# Fitting a minibinder to a cyanobacterial GAF domain

This site on a GAF domain-containing protein from Cyanophyceae posed a mixed chemical problem. Aromatic and aliphatic side chains lay among amides and glutamates, so a binder had to cover greasy surface without stranding polar groups away from water.

Target sequence: MLEQVCEETEWEYGEVWLPKTDTILELDPAWYISSQVRTNRQVAWAQFRYCSENFILHLGEGLPGRVWETQTSEWIADVSTQPESYFLRNQIAKAFGAKAGFGMLVSERNVQAIFVFFMSKIQKRDMELIATTTTILKDFR

Starting minibinder, 67 residues: QRRRRLSPEELEELEEEAEAAFQRFAKAVLSSGSSSSSFFRRGSGSVEEALERARERSREYLREFLD

Co-folded model of the target and the binder:
């Protein structure tokens, strides 16, 4: 699912957050970096990933925590300029070039997963990209 | 995950760029003070240990471009 999204769309990096308790999200081992970005961007996404693995998020906290709390997708045009209270990973976004971000929840058989994608450019909400991403995530399972 | 093969010179340049970016990030996190714990979960020990672990994994990632 992550591979197909990142190889068929403009998303450069994809990750998954899973509820572990009623109030805690943990970063799932699954992640993907698009093969279409330059090698220096691939390395920067790996650095972003390895720093991200040190985060635990609570319900309502950051982009993934808000998607979980609201049960509604969210687009941020540039995560690197958000205050920490809105995007906890703002400093690693600045350091490693994460800009536009999108999170959505996928539910199946009472199992919830929060998918999050980033790209290295600032971009306002793109309804066609959201629709394509949603179709891939909901059809491929 | 698939990675491109690089010449030794290309890899060295990439390693230097990656290390410089990480040094700037680590300096910012360690100097910010009051909110640095929110970047890393407490179960990983200190912030400094978490940063070093991420740095090591990043170096391992770079080595895969040689294979």
């Amino acid at each position: 699912m992550l591979e197909q999204v990142c190889e068929e769309t403009e998303w450069e990096y994809g990750e998954v957050w899973l509820p572990k308790t009623d109030t805690i999200l943990e970063l799932d081992p699954a992640w993907y970096i698009s093969s279409q970005v330059r090698t220096n961007r691939q390395v920067a996404w790996a650095q972003f990933r390895y720093c991200s693995e040190n985060f635990i998020l609570h319900l309502g906290e950051g982009l993934p925590g808000r998607v979980w709390e609201t049960q509604t997708s969210e687009w941020i045009a540039d995560v690197s300029t958000q205050p920490e209270s809105y995007f906890l990973r703002n400093q690693i976004a600045k350091a490693f070039g994460a800009k536009a971000g999108f999170g959505m929840l996928v539910s199946e058989r009472n199992v919830q997963a929060i998918f999050v994608f980033f790209m290295s450019k600032i971009q306002k909400r793109d309804m066609e990209l959201i629709a394509t991403t949603t179709t891939i995530l909901k059809d491929f399972r | 995950q698939r990675r491109r093969r690089l010449s030794p010179e290309e890899l060295e340049e990439l390693e230097e760029e990656a290390e410089a970016a990480f040094q700037r990030f680590a300096k910012a996190v360690l100097s910010s003070g009051s909110s640095s714990s929110s970047f890393f979960r407490r179960g990983s020990g200190s912030v400094e240990e978490a940063l070093e672990r991420a740095r090591e994994r990043s170096r391992e990632y770079l080595r895969e471009f040689l294979d």

All structures and outcomes here were computed from models of the complex, and none was measured.

At the start, F25 in binder helix 1 lay against target C51, Q91, I92, A95 and F96. Binder helix 2 met target F55 and E84, while helix 3 followed the target from T39 to N54. This design served as the first lead, and every mutation below was made in the binder.

## V29Q, R53L, Y61Q and L62I

The mutant combining V29Q, R53L, Y61Q and L62I was predicted to bind more weakly than the start. In helix 3, binder Y61 had covered target Q42, V43, A46 and Y50, whereas glutamine reached only V43 and A46. R53L also removed a hydrogen bond to target N54. Lost aromatic coverage was a plausible cause, though no mutation was isolated.

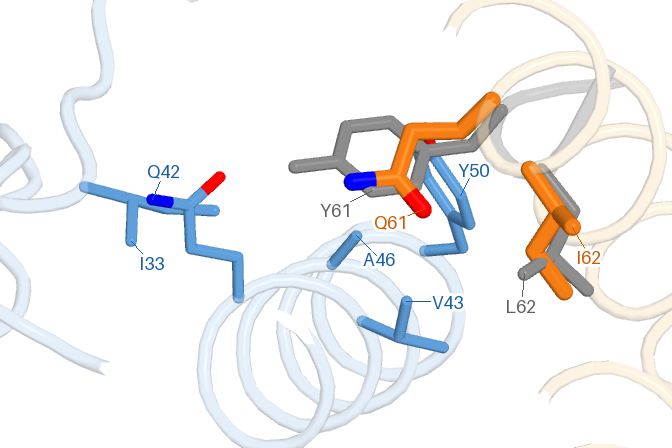
Y61Q and L62I are shown near target Q42, V43, A46 and Y50, with old side chains gray, new ones orange and target residues blue. In every panel, a dashed line is a polar contact in that particular model; only those that persist from model to model count as bonds in the text.

## Q1S and F40L

Q1S with F40L was predicted to be tolerated, leaving the current lead in place. Binder Q1 had touched target I33 and hydrogen-bonded to its backbone, and serine did neither. Leucine at binder position 40 only grazed target N54. The N-terminal contact seemed dispensable, as can happen at a mobile chain end.

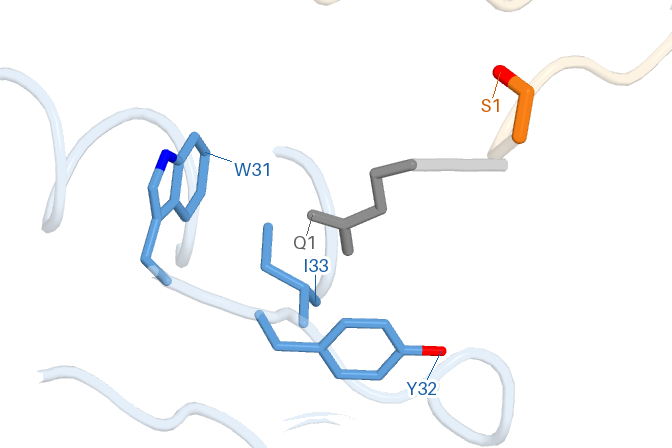
Q1S is shown beside target W31, Y32 and I33.

## Q23L, S35L, F40T and R57K

Together, Q23L, S35L, F40T and R57K were expected to help, and this mutant became the current lead. In helix 2, binder S35 had only brushed target E84, but leucine rested against target F55 and Q91. Binder K57 preserved arginine's contact with target Y50 and its salt bridge to target E53, while binder positions 23 and 40 made little or no contact. Added nonpolar burial by L35 was the likeliest explanation, although the gain belonged to the whole set.

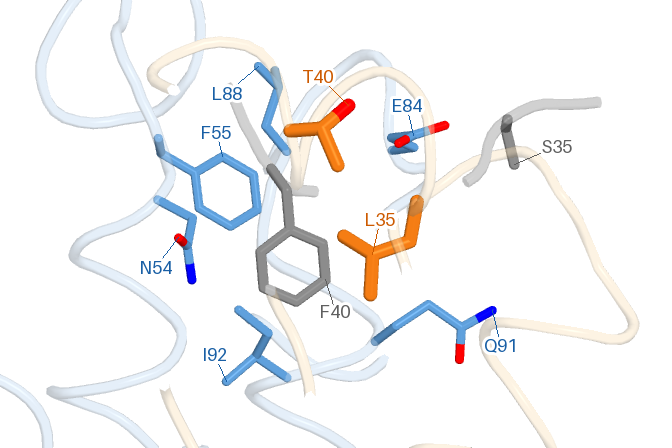
S35L and F40T are shown near target N54, F55, E84 and Q91, with the old binder overlaid on the new pose.

## F25S, S32L, R42H and F65L

The combination of F25S, S32L, R42H and F65L was predicted to be severely damaging. Of the broad target patch beneath binder F25, serine retained only F96. Binder loop residue R42 had hydrogen-bonded to the backbone of target E53 and N54, and histidine found no lasting partner. Either loss could have mattered, and new backbone hydrogen bonds elsewhere did not rescue the mutant.

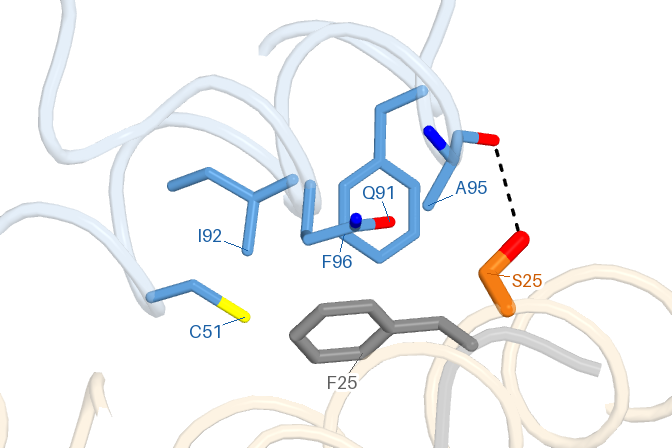
F25S is shown against target C51, Q91, I92, A95 and F96.

## R4S, F22V, T40I and R41W

With R4S, F22V, T40I and R41W, the design was far inferior by the score. It could not be placed reliably on the target, so its new contacts were unknown. In the current lead, binder R41 formed a hydrogen bond to target H58 and a salt bridge to target E61. Tryptophan could not supply that charge, but the other mutations were suspects too.

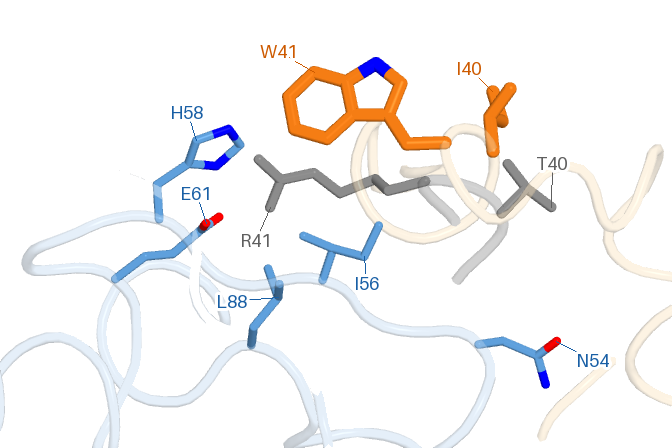
R41W and T40I are shown with target N54, I56, H58 and E61.

## Q1M, L6H, S34P and L62N

Q1M, L6H, S34P and L62N were jointly expected to hurt. S34P removed a hydrogen bond to target E84 and put proline, which lacks a backbone NH, into helix 2. Binder N62 still touched target V43, but set a polar amide against a hydrocarbon side chain. These costs may have outweighed the new hydrogen bond from binder H6 to target T39.

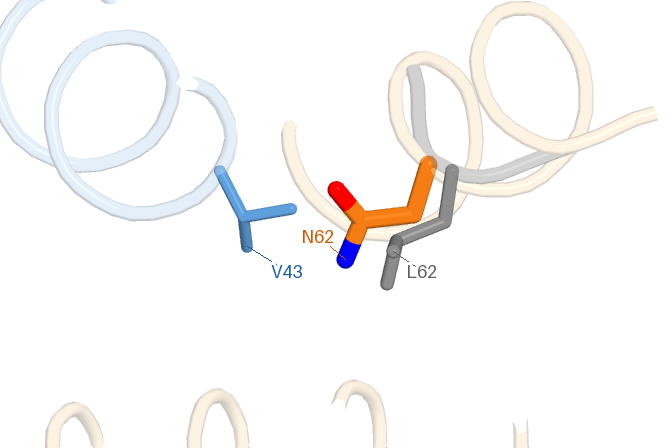
L62N is shown next to target V43.

## K57T

K57T alone was about level by the score and was not kept. Threonine maintained contact with target Y50 but gave up lysine's salt bridge to target E53. That ion pair apparently added little, perhaps because water could satisfy both charges nearly as well.

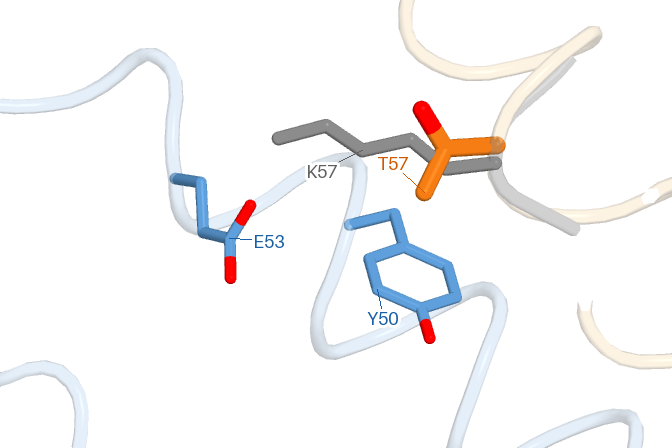
K57T is shown with target Y50 and E53.

## R53S, A54Y, K57W and Y61V

Changing helix 3 through R53S, A54Y, K57W and Y61V was predicted to weaken binding greatly. No dependable bound arrangement emerged. Binder A54, K57 and Y61 had all leaned on target Y50, so enlarging two and shrinking the third may have spoiled the fit around that ring.

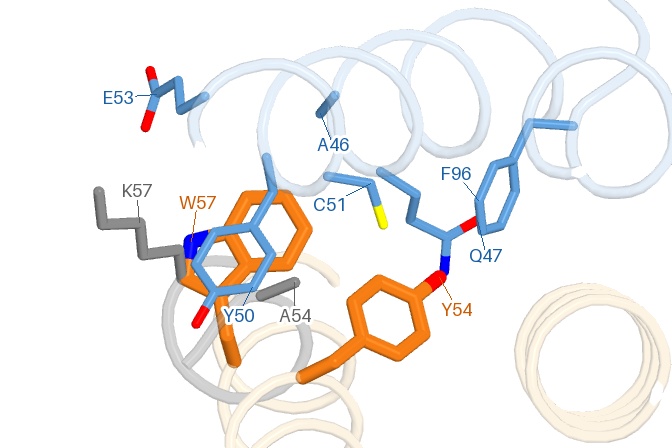
A54Y and K57W are shown near target Q47, Y50, C51 and E53.

## F22V

By itself, F22V was predicted to be highly damaging. Binder F22, in helix 1, had only skimmed target Q47, C51 and F96, and valine actually settled against F96. However, binder L14 lost target T39 and V43, and binder F25 lost target F96. The ring therefore seemed to position helix 1 for its neighbours. This mutation might also have been enough to explain the earlier mutant that contained it.

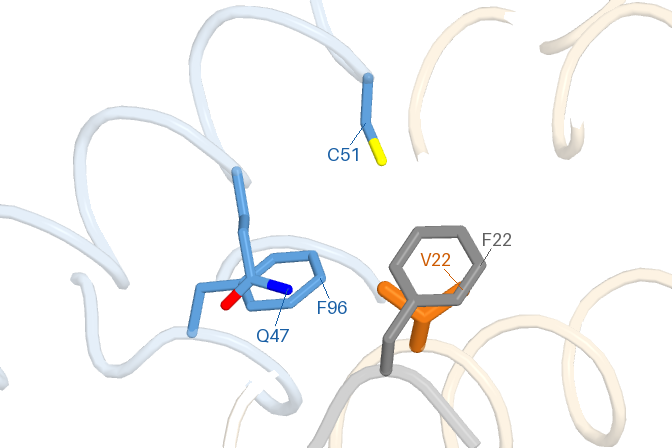
F22V is shown beside target Q47, C51 and F96.

## A54V

The A54V mutant was predicted to bind more tightly and became the current lead. Like alanine, valine lay against target Y50 and C51, and its extra methyl groups probably filled that space more completely. Hydrogen bonds from binder R41, R42 and R53 to target H58, E53 and N54, respectively, disappeared, suggesting that a snug fit here was worth more than those bonds.

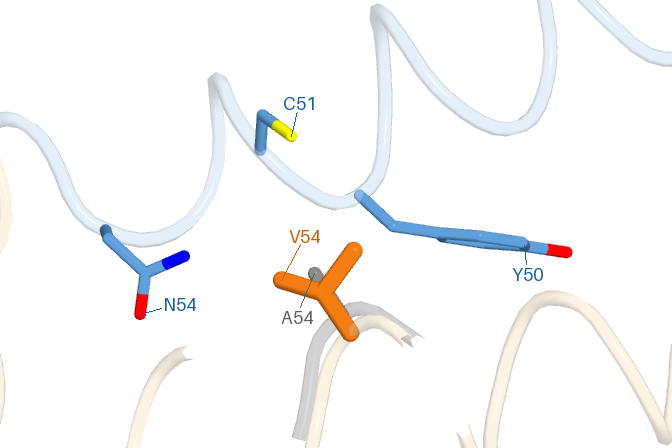
A54V is shown with target Y50, C51 and N54.

## Q1Y and R41M

Pairing Q1Y with R41M was expected to hurt considerably. Binder R41 had hydrogen-bonded to the backbone of target I56 and paired with target E61, whereas uncharged methionine merely brushed target N54. Binder S38 also lost its hydrogen bond to target E84. Because position 1 made little contact and had accepted serine earlier, the arginine was the likelier source of the loss.

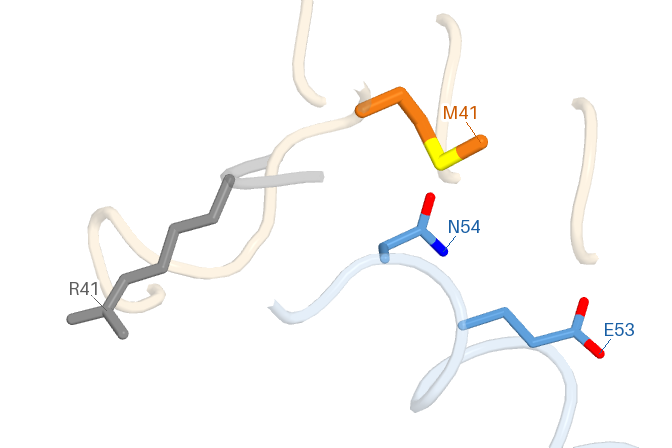
R41M is shown near target E53 and N54, with the old binder overlaid on the new pose.

## R41T and V54S

R41T with V54S was far inferior to the current lead by the score. Threonine reproduced neither of arginine's polar links to target I56 and E61. Binder S54 stayed against target Y50 and C51 and added hydrogen bonds to target N54 and the Y50 backbone. Such bonds must repay the cost of shedding water, so they may have offered little, but the two mutations' effects could not be separated.

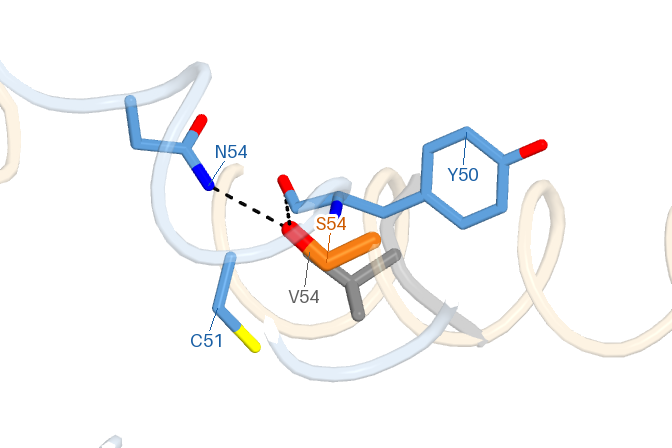
V54S is shown among target Y50, C51 and N54.

## F39L

The single mutation F39L was predicted to weaken binding. In helix 2, phenylalanine had spanned target C51, N54 and F55, while leucine reached only N54. Nearby, binder S38 and R42 lost hydrogen bonds. Hydrophobic character alone seemed insufficient without the ring's reach and flat shape.

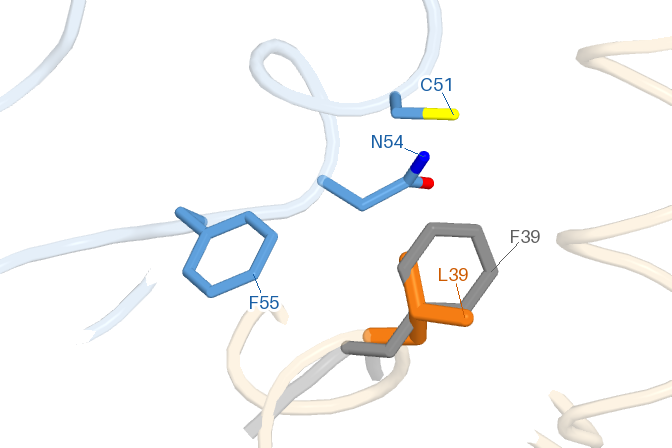
F39L is shown against target C51, N54 and F55.

## V54F

V54F gave a mutant predicted to bind much more weakly. Valine had sat on target Y50 and C51, but phenylalanine left Y50 and lay against target Q47, C51 and F96. The ring was probably too large for the original space and turned toward surface already used by helix 1. That reading also fitted the earlier mutant containing A54Y.

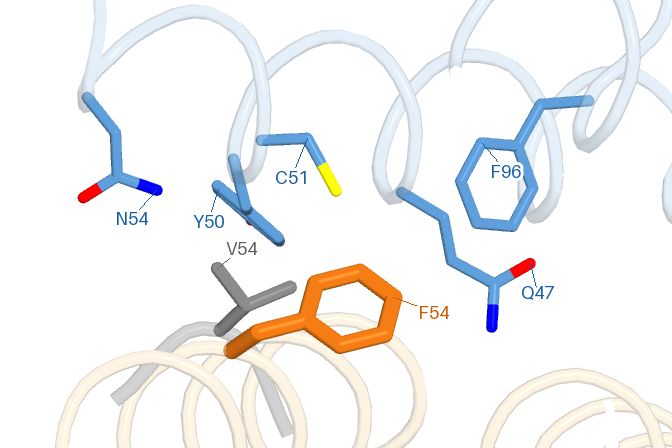
V54F is shown with target Q47, Y50, C51 and F96.

## S38L and L62I

S38L with L62I was predicted to be advantageous, and both were carried into the current lead. Binder L38 gave up serine's hydrogen bond to target E84 but lay against that residue as well as target F55 and L88. Binder I62 met target V43 just as leucine had. Fuller coverage of the nonpolar patch by L38 was the more plausible cause, although neither mutation was tried alone.

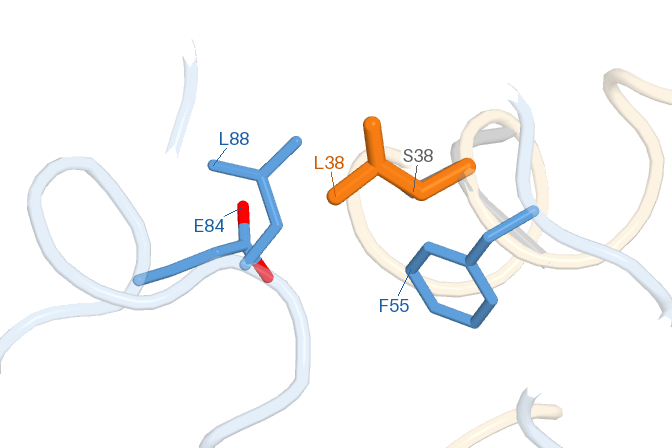
S38L is shown beside target F55, E84 and L88.

## A21M and F39Y

The mutant carrying A21M and F39Y was inferior by the score. Methionine touched target F96, as alanine had. Tyrosine kept target C51 and N54, added target F55 and hydrogen-bonded to N54. In the adjoining binder loop, however, R41 traded contact with target I56 for a hydrogen bond to target H58, and R42 lost its salt bridge to target E26 and its backbone bond to target N54. The local gains may have come at the loop's expense.

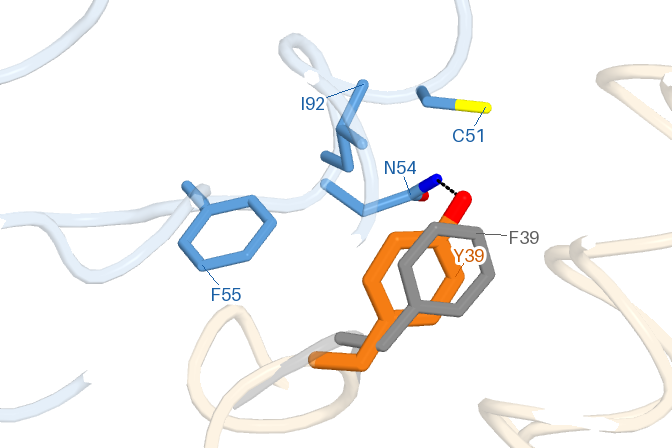
F39Y is shown near target C51, N54, F55 and I92.

## The final design

The best design overall was the mutant that added S38L and L62I to Q23L, S35L, F40T, R57K and A54V. It was far superior to the start by the score, and its interface was predicted with confidence.

Final sequence: QRRRRLSPEELEELEEEAEAAFLRFAKAVLSSGSLSSLFTRRGSGSVEEALERVREKSREYIREFLD

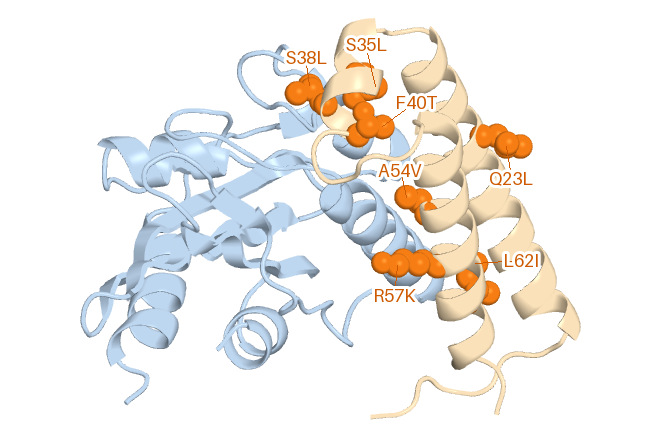
The whole final complex is shown with the target pale blue, the binder pale orange and side chains that differ from the start as orange spheres.

## What this target wanted from a binder

The predictions favored a closely fitted hydrophobic interface. Binder F25 covered the target patch around I92 and F96, F39 lay on target C51 and N54, and Y61 stretched from target Q42 to Y50. Binder F22 appeared to support this arrangement despite little direct contact. Among these rings, only F22 and F39 were tested singly. Valine was the best size tried at binder position 54, and leucines at binder positions 35 and 38, facing target Q91, F55 and L88, each accompanied a gain.

Polar contacts were unequal. The predictions favored keeping binder R41 and R42, which reached target E61 and E26 and bonded to the target backbone, though neither was replaced alone. The salt bridge from binder K57 and the contacts of binder Q1 appeared expendable.

The binder changes to avoid were shrinking the interface aromatics, placing a ring at position 54 and, probably, removing the loop arginines at 41 and 42.